Mutating a nanobody against a fish galectin

A lysine stood out on the target, a galectin from Percomorphaceae: it sat on a strand where two of the starting nanobody's loops met it. Around it lay acidic residues and a patch of mostly small side chains.

Target sequence: MGTVKNMFFSVGQTLTVVGVAKPDATNFEVNIGPNEQDIILHFNPRFNAHGDENAVVCNSFEGGSWCEEVRPDGFPFQQGEEFKIAIEFTPAEFIVSLTDGSTFSFPNRTGAETCSVIRFNGEVNIRSVEIK

Starting nanobody: DVQLQESGGGLVQAGGSLRLSCAASGSISSLFLMGWWRQAPGKEREFVARIMSSGRTRLADSVKGRFTISIDSAENTLALQMNRLKPEDTAVYYCFAFLDRIYWGQGTQVTVSS

A model of the two together, with the target as the first chain:
């Protein structure tokens, strides 16, 4: 479980994550939020977890509750393989780009302009994190 | 920004071969990966192949064994060698590159006649 604190991620910037899912990974998470309790983008590739097989599940966690899930099509992840995730932060949405060239949007539900918590969970080795 | 330009599309008979190229405006070695998607008339875009800077490749099941993706560092181009073409390979082929985000070319038409 890895947490990056004191790393501000703001509207107009792109967060880029390079990592490797472990050979036996069941899932991993990238969580972005304004504090340690709230998540405005929960990005959760699931190889085999929570009743899902090869699905990307996204949500937000607000006031102690999960909100409406967003399940984009496709699953461009492989256990044991390097991946890249780029997340562009805009006033209206997060634009997420993945290793097969696919993109999808997740709404910026709270209208947040800055987040200070980026957390990584699950069976993954993170190689780099960059905000530009 | 990265500028991408495809070339090498055209008309070919079924069973034939065609080689697509994609030129990039910056050094191809600075990109995390490049690849190809295609779009047949009236269909959604579909993944064809990608190659990482490490040399690792992944191809769609529908083209495995027939298509090969490669990078020519000397020419600073991405290539897609397409062999044993079928009419169902008819599509506009788009090059993409992943750096800070996904960049797309304008596309090149491939038409496979029966």
């Amino acid at each position: 479980m890895g947490t990056v604190k004191n790393m501000f991620f703001s509207v107009g910037q792109t967060l880029t994550v390079v990592g490797v899912a472990k050979p036996d990974a069941t899932n991993f998470e990238v969580n972005i939020g304004p504090n340690e309790q709230d998540i405005i983008l929960h990005f959760n590739p699931r190889f085999n977890a929570h009743g899902d097989e090869n699905a990307v599940v996204c949500n937000s966690f607000e006031g102690g509750s999960w909100c409406e899930e967003v399940r984009p099509d496709g699953f461009p992840f492989q256990q044991g393989e390097e991946f890249k995730i780029a997340i562009e932060f805009t006033p209206a949405e997060f634009i997420v780009s993945l290793t097969d060239g696919s993109t999808f949007s997740f709404p910026n539900r709270t209208g947040a302009e800055t987040c200070s918590v980026i957390r990584f969970n699950g069976e993954v080795n993170i190689r780099s994190v960059e905000i530009k | 920004d990265v500028q991408l330009q495809e070339s090498g599309g055209g008309l070919v008979q079924a069973g034939g071969s065609l080689r697509l190229s994609c030129a990039a405006s910056g050094s191809i070695s600075s990109l995390f990966l490049m690849g190809w998607w295609r779009q047949a008339p009236g269909k959604e875009r579909e993944f064809v192949a990608r190659i990482m800077s490490s040399g690792r490749t992944r191809l769609a099941d529908s083209v495995k064994g027939r298509f090969t993706i490669s990078i020519d560092s000397a020419e600073n181009t991405l290539a897609l060698q397409m062999n044993r073409l079928k009419p169902e390979d008819t599509a506009v082929y788009y090059c993409f590159a992943f750096l800070d985000r996904i960049y797309w070319g304008q596309g090149t038409q491939v038409t496979v006649s029966s």

All structures and binding effects here were computed, not measured, and may be mistaken. Numbering runs sequentially along each chain rather than by an antibody scheme. Each design was made from, and compared with, the best one so far, called the template.

1. With Leu33His and Phe98Leu introduced, what we saw was far looser predicted binding. In the template, CDR1's Leu33 rested on target Thr99, while CDR3's Phe98 lay across target Lys84, Ala86, Ser97, Leu98 and Thr99. The mutant could not be placed reliably. Leucine may have covered that patch less well than a flat ring, but either mutation could have been responsible.

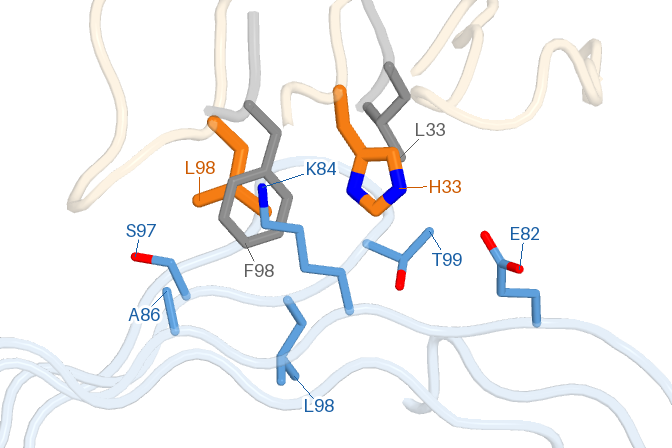
Leu33His and Phe98Leu, with old side chains in gray, new ones in orange and target residues, including Lys84, Ala86 and Thr99, in blue. Throughout, dashed lines are the polar contacts of just the one model drawn; the text follows the consensus of the predictions, so the two can differ.

2. When Arg50Ala went into the binder, predicted affinity fell sharply. Arg50 in CDR2 had formed a salt bridge with target Glu81, and without it no dependable binding mode emerged. Alanine has neither the charge nor the reach of arginine, so this single mutation suggested that the bridge was an anchor.

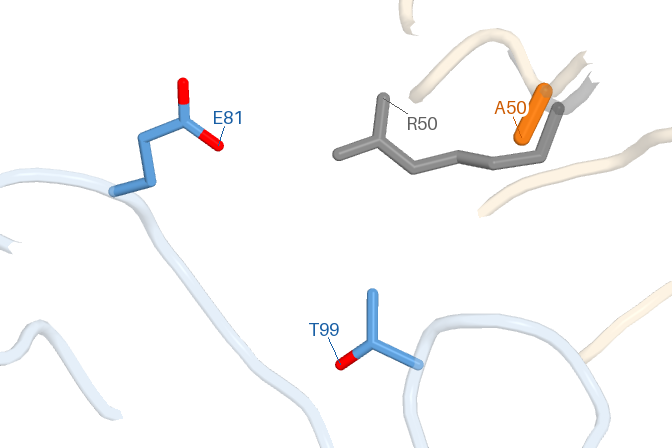
Arg50Ala beside target Glu81 and Thr99.

3. Predicted binding after Phe98Met and Ile102Leu was greatly reduced. These CDR3 residues had covered adjoining ground, Phe98 around target Ala86 and Ile102 against target Ser97 and Gly101. Both replacements were hydrophobic, yet the complex became uncertain, which hinted that side-chain shape mattered at one or both positions.

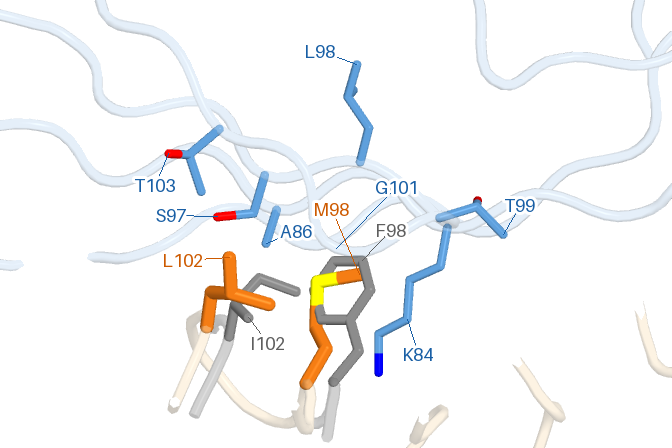
Phe98Met and Ile102Leu near target Lys84, Ala86, Ser97 and Gly101.

4. Introducing Arg56Ser and Arg58Lys increased the binder's predicted affinity. Both CDR2 arginines had been peripheral, Arg56 grazing target Gly80 and Glu81, and Arg58 brushing target Phe75 and Phe77. Ser56 kept a faint contact with Glu81, while Lys58 made no lasting one. The contacts did not explain the gain. This design became the template.

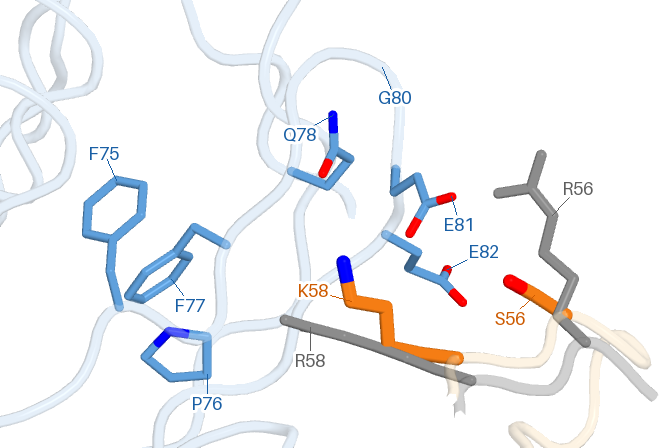
Arg56Ser and Arg58Lys near target Phe75, Phe77, Gly80 and Glu81.

5. With Phe96Val and Phe98His, the prediction was much looser binding. CDR3's Phe96 had leaned on the target loop at Asp100 and the adjacent Gly101, next to the patch under binder Phe98. The mutant had no trustworthy placement. Shrinking one ring to valine and making the other polar probably removed useful nonpolar surface, though the two effects could not be separated.

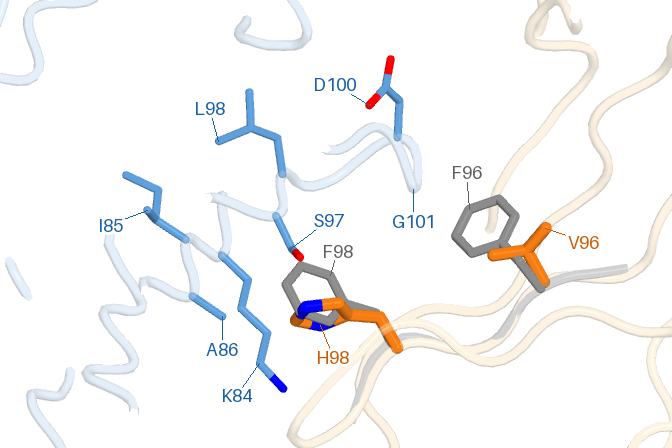
Phe96Val and Phe98His, laid onto the template's pose, near target Lys84, Ala86, Asp100 and Gly101.

6. When Met52Phe and Arg101Gly were put in, modelled affinity dropped steeply. Met52 in CDR2 had touched target Glu82. Phe52 reached target Thr99 as well, but binder Phe32 lost its own contact with Glu82. Position 101 in CDR3 had no persistent target contact before or after. The rigid ring may have crowded its neighbor, or glycine may have made CDR3 too flexible.

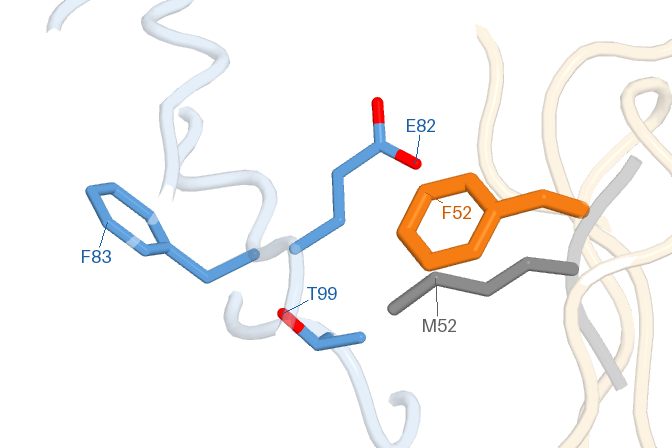
Met52Phe beside target Glu82, Phe83 and Thr99.

7. Computed binding after Phe98Trp and Leu99Pro was reduced. Trp98 kept most of the phenylalanine's footprint, gaining target Ile85 and losing Thr99, while binder Ile102 came off target Ser97. Leu99 in CDR3 had made a backbone hydrogen bond to target Lys84, which Pro99 only skimmed. Proline lacks an amide hydrogen and constrains the backbone, which could explain the lost bond, but the larger ring may also have cost something.

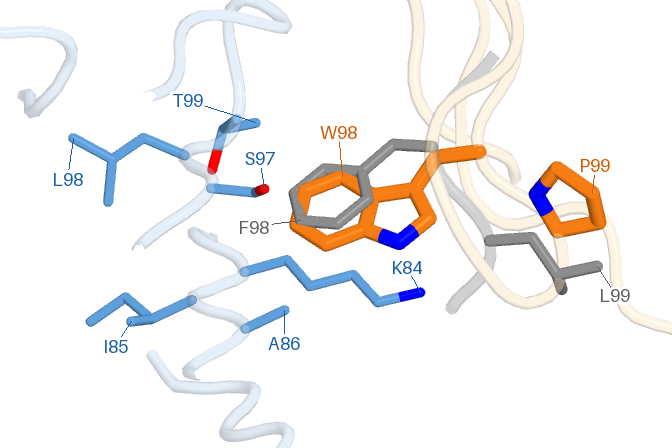
Phe98Trp and Leu99Pro near target Lys84, Ile85, Ser97 and Thr99.

8. Introducing Ser56Asn left predicted affinity about the same. Serine and asparagine, both small and polar, made only glancing contact with target Glu81, so there was apparently little to gain or lose. The template kept Ser56.

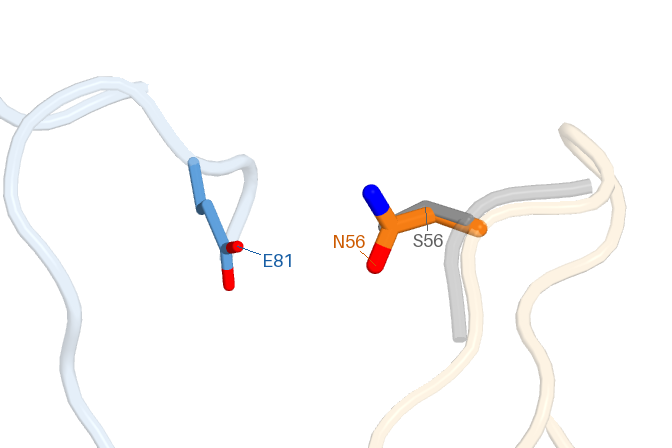
Ser56Asn beside target Glu81.

9. With Met52Trp and Phe96Gln, we saw far looser modelled binding. Met52 had sat against target Glu82, and Phe96 against target Asp100 and Gly101, but the mutant gave no reliable complex to inspect. Tryptophan may have been too bulky for the first spot, or flexible, polar glutamine a poor substitute for a ring in the second.

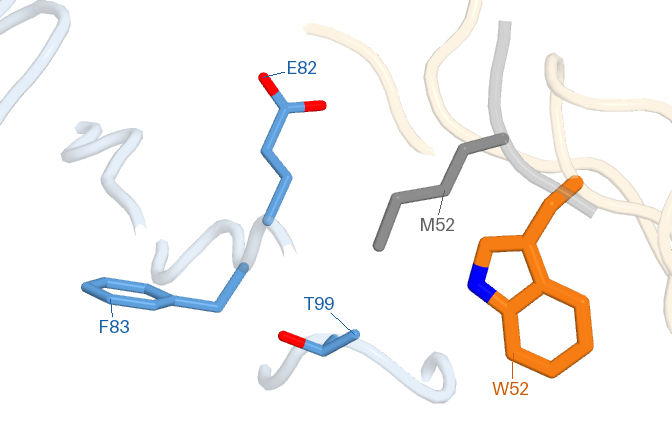
Met52Trp beside target Glu82, Phe83 and Thr99.

10. When Leu99Val went into the binder, expected affinity rose. Val99 kept the backbone hydrogen bond to target Lys84, while binder Phe32 lost its packing against target Glu82 and Lys84, so the contacts offered no clear reason. Beta-branched valine favors an extended backbone and may have steadied this part of CDR3. The mutation joined the template.

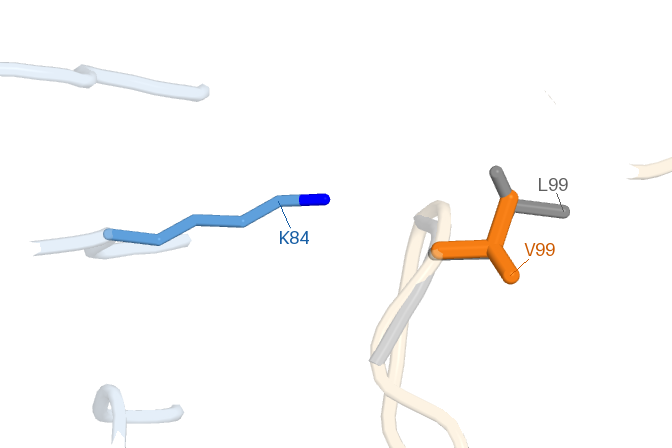
Leu99Val beside target Lys84.

11. Predicted binding after Phe32Tyr and Leu33Ser was greatly improved. Phe32 in CDR1 had only brushed target Lys84. Tyr32 settled against target Val18, Glu82, Phe83, Lys84 and Thr99, hydrogen bonding to Glu82 and the backbone of Phe83. Ser33 exchanged leucine's packing on target Thr99 for a hydrogen bond to its backbone. Elsewhere, binder Trp37 gained contact with target Gly101 and binder Arg50 with target Asp100, although binder Phe98 lost a backbone hydrogen bond to Lys84. The hydroxyls plausibly suited the exposed polar groups here, but neither mutation could be credited alone. Both were carried forward.

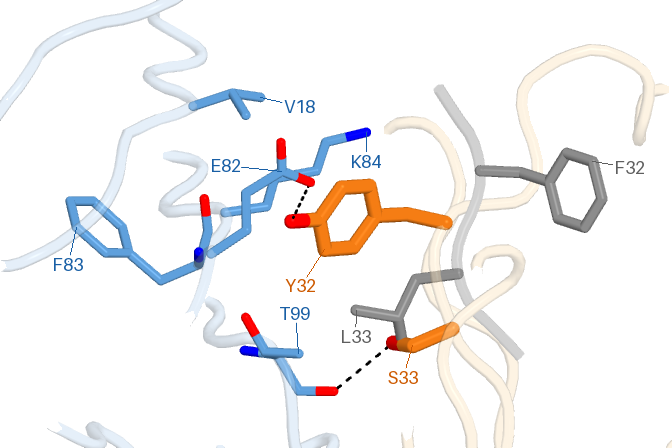
Phe32Tyr and Leu33Ser among target Val18, Glu82, Phe83, Lys84 and Thr99.

12. Introducing Ser30Pro and Phe96Tyr greatly decreased computed affinity. Ser30 in CDR1 had lightly touched target Lys84, whereas Pro30 held no contact. Tyr96 kept the packing on target Asp100 and Gly101 and added hydrogen bonds to the backbone of target Thr99 and Asp100. Binder Ser56 lost a hydrogen bond it had by then formed with target Glu81. Proline may have distorted CDR1, though this pair alone could not show that.

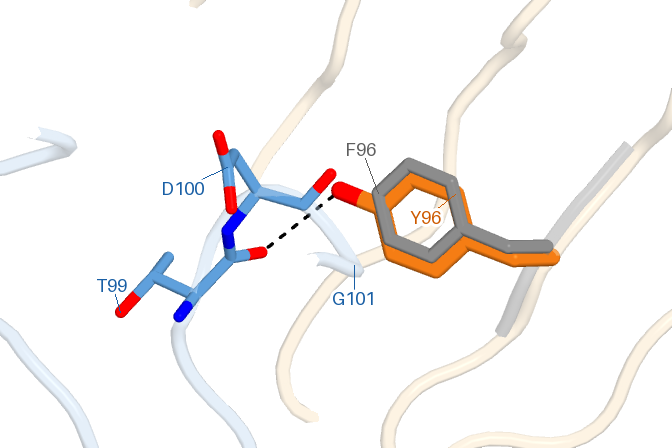
Phe96Tyr beside target Thr99, Asp100 and Gly101.

13. With Phe96Tyr alone, predicted binding stayed roughly steady. The ring again lay on target Asp100 and Gly101, with the same two new hydrogen bonds, while binder Trp37 lost contact with Gly101. The bonds may only have repaid the cost of taking a hydroxyl out of water. This pointed to Ser30Pro, alone or in combination, as the trouble in the previous design. The template kept Phe96.

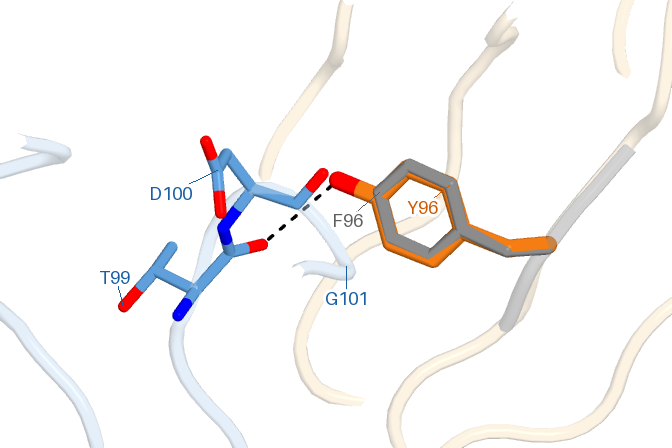
Phe96Tyr with target Thr99, Asp100 and Gly101.

14. When Ile28Leu was put in, modelled affinity held about level. Neither side chain at this CDR1 position engaged the target consistently, so the conservative swap presumably had little to disturb. It was not retained.

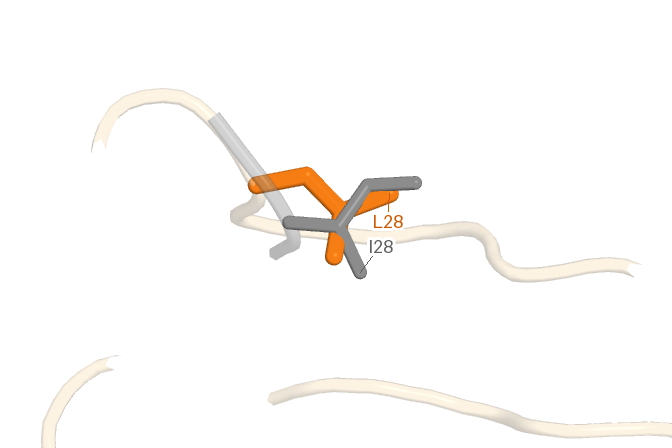
Ile28Leu, with no target residue near enough to be drawn.

15. Expected binding after Phe96Tyr and Phe98Ile was sharply reduced. The template's two rings had covered the target from Lys84 and Ala86 across to Asp100 and Gly101, and the mutant could not be positioned with confidence. Since Phe96Tyr alone had been tolerated, Phe98Ile was the likely cause, perhaps because a branched side chain could not lie across the strands as the ring had.

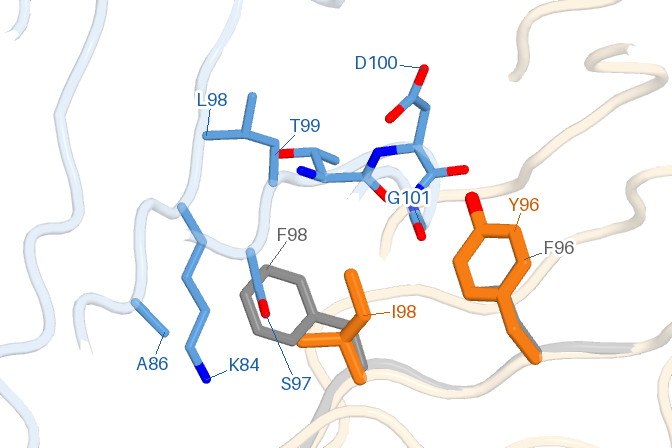
Phe96Tyr and Phe98Ile, laid onto the template's pose, near target Lys84, Ala86, Thr99 and Asp100.

The best overall was design 11, carrying Phe32Tyr, Leu33Ser, Arg56Ser, Arg58Lys and Leu99Val. It was predicted to bind far better than the starting nanobody, with a confidently modelled interface.

Final nanobody: DVQLQESGGGLVQAGGSLRLSCAASGSISSLYSMGWWRQAPGKEREFVARIMSSGSTKLADSVKGRFTISIDSAENTLALQMNRLKPEDTAVYYCFAFVDRIYWGQGTQVTVSS

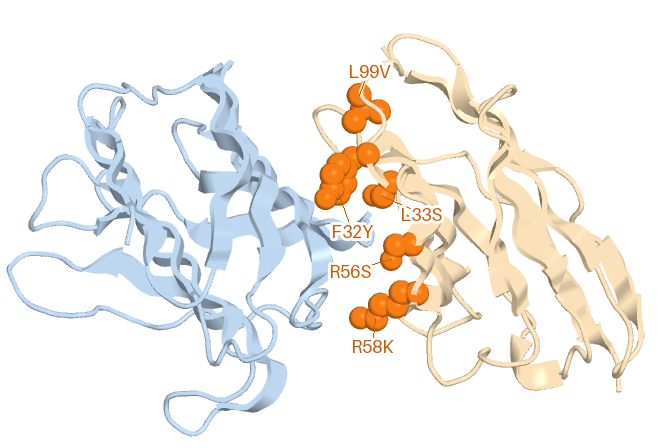
The final complex, with the target in pale blue, the binder in pale orange and side chains that differ from the start as orange spheres.

Against this target, the predictions favored a nonpolar CDR3 face: Phe98 across the strands bearing target Lys84, Ala86 and Ser97, Ile102 beside it, and phenylalanine or tyrosine at binder position 96 over target Asp100 and Gly101. Valine did best at binder position 99, keeping the backbone bond to target Lys84. Framework Trp37 and Phe47 also met target Asp100, but were never varied.

Around that face, they favored polar partners: binder Arg50 for target Glu81, and binder Tyr32 and Ser33 together for target Glu82 and the backbone of Phe83 and Thr99. A small polar residue sufficed at binder position 56.

The clearest thing to avoid was removing the binder's Arg50 side chain. Every design that replaced Phe98, put an aromatic ring at 52, removed the ring at 96 or placed proline at 30 or 99 was also predicted to bind worse, though each of those mutations came paired with another.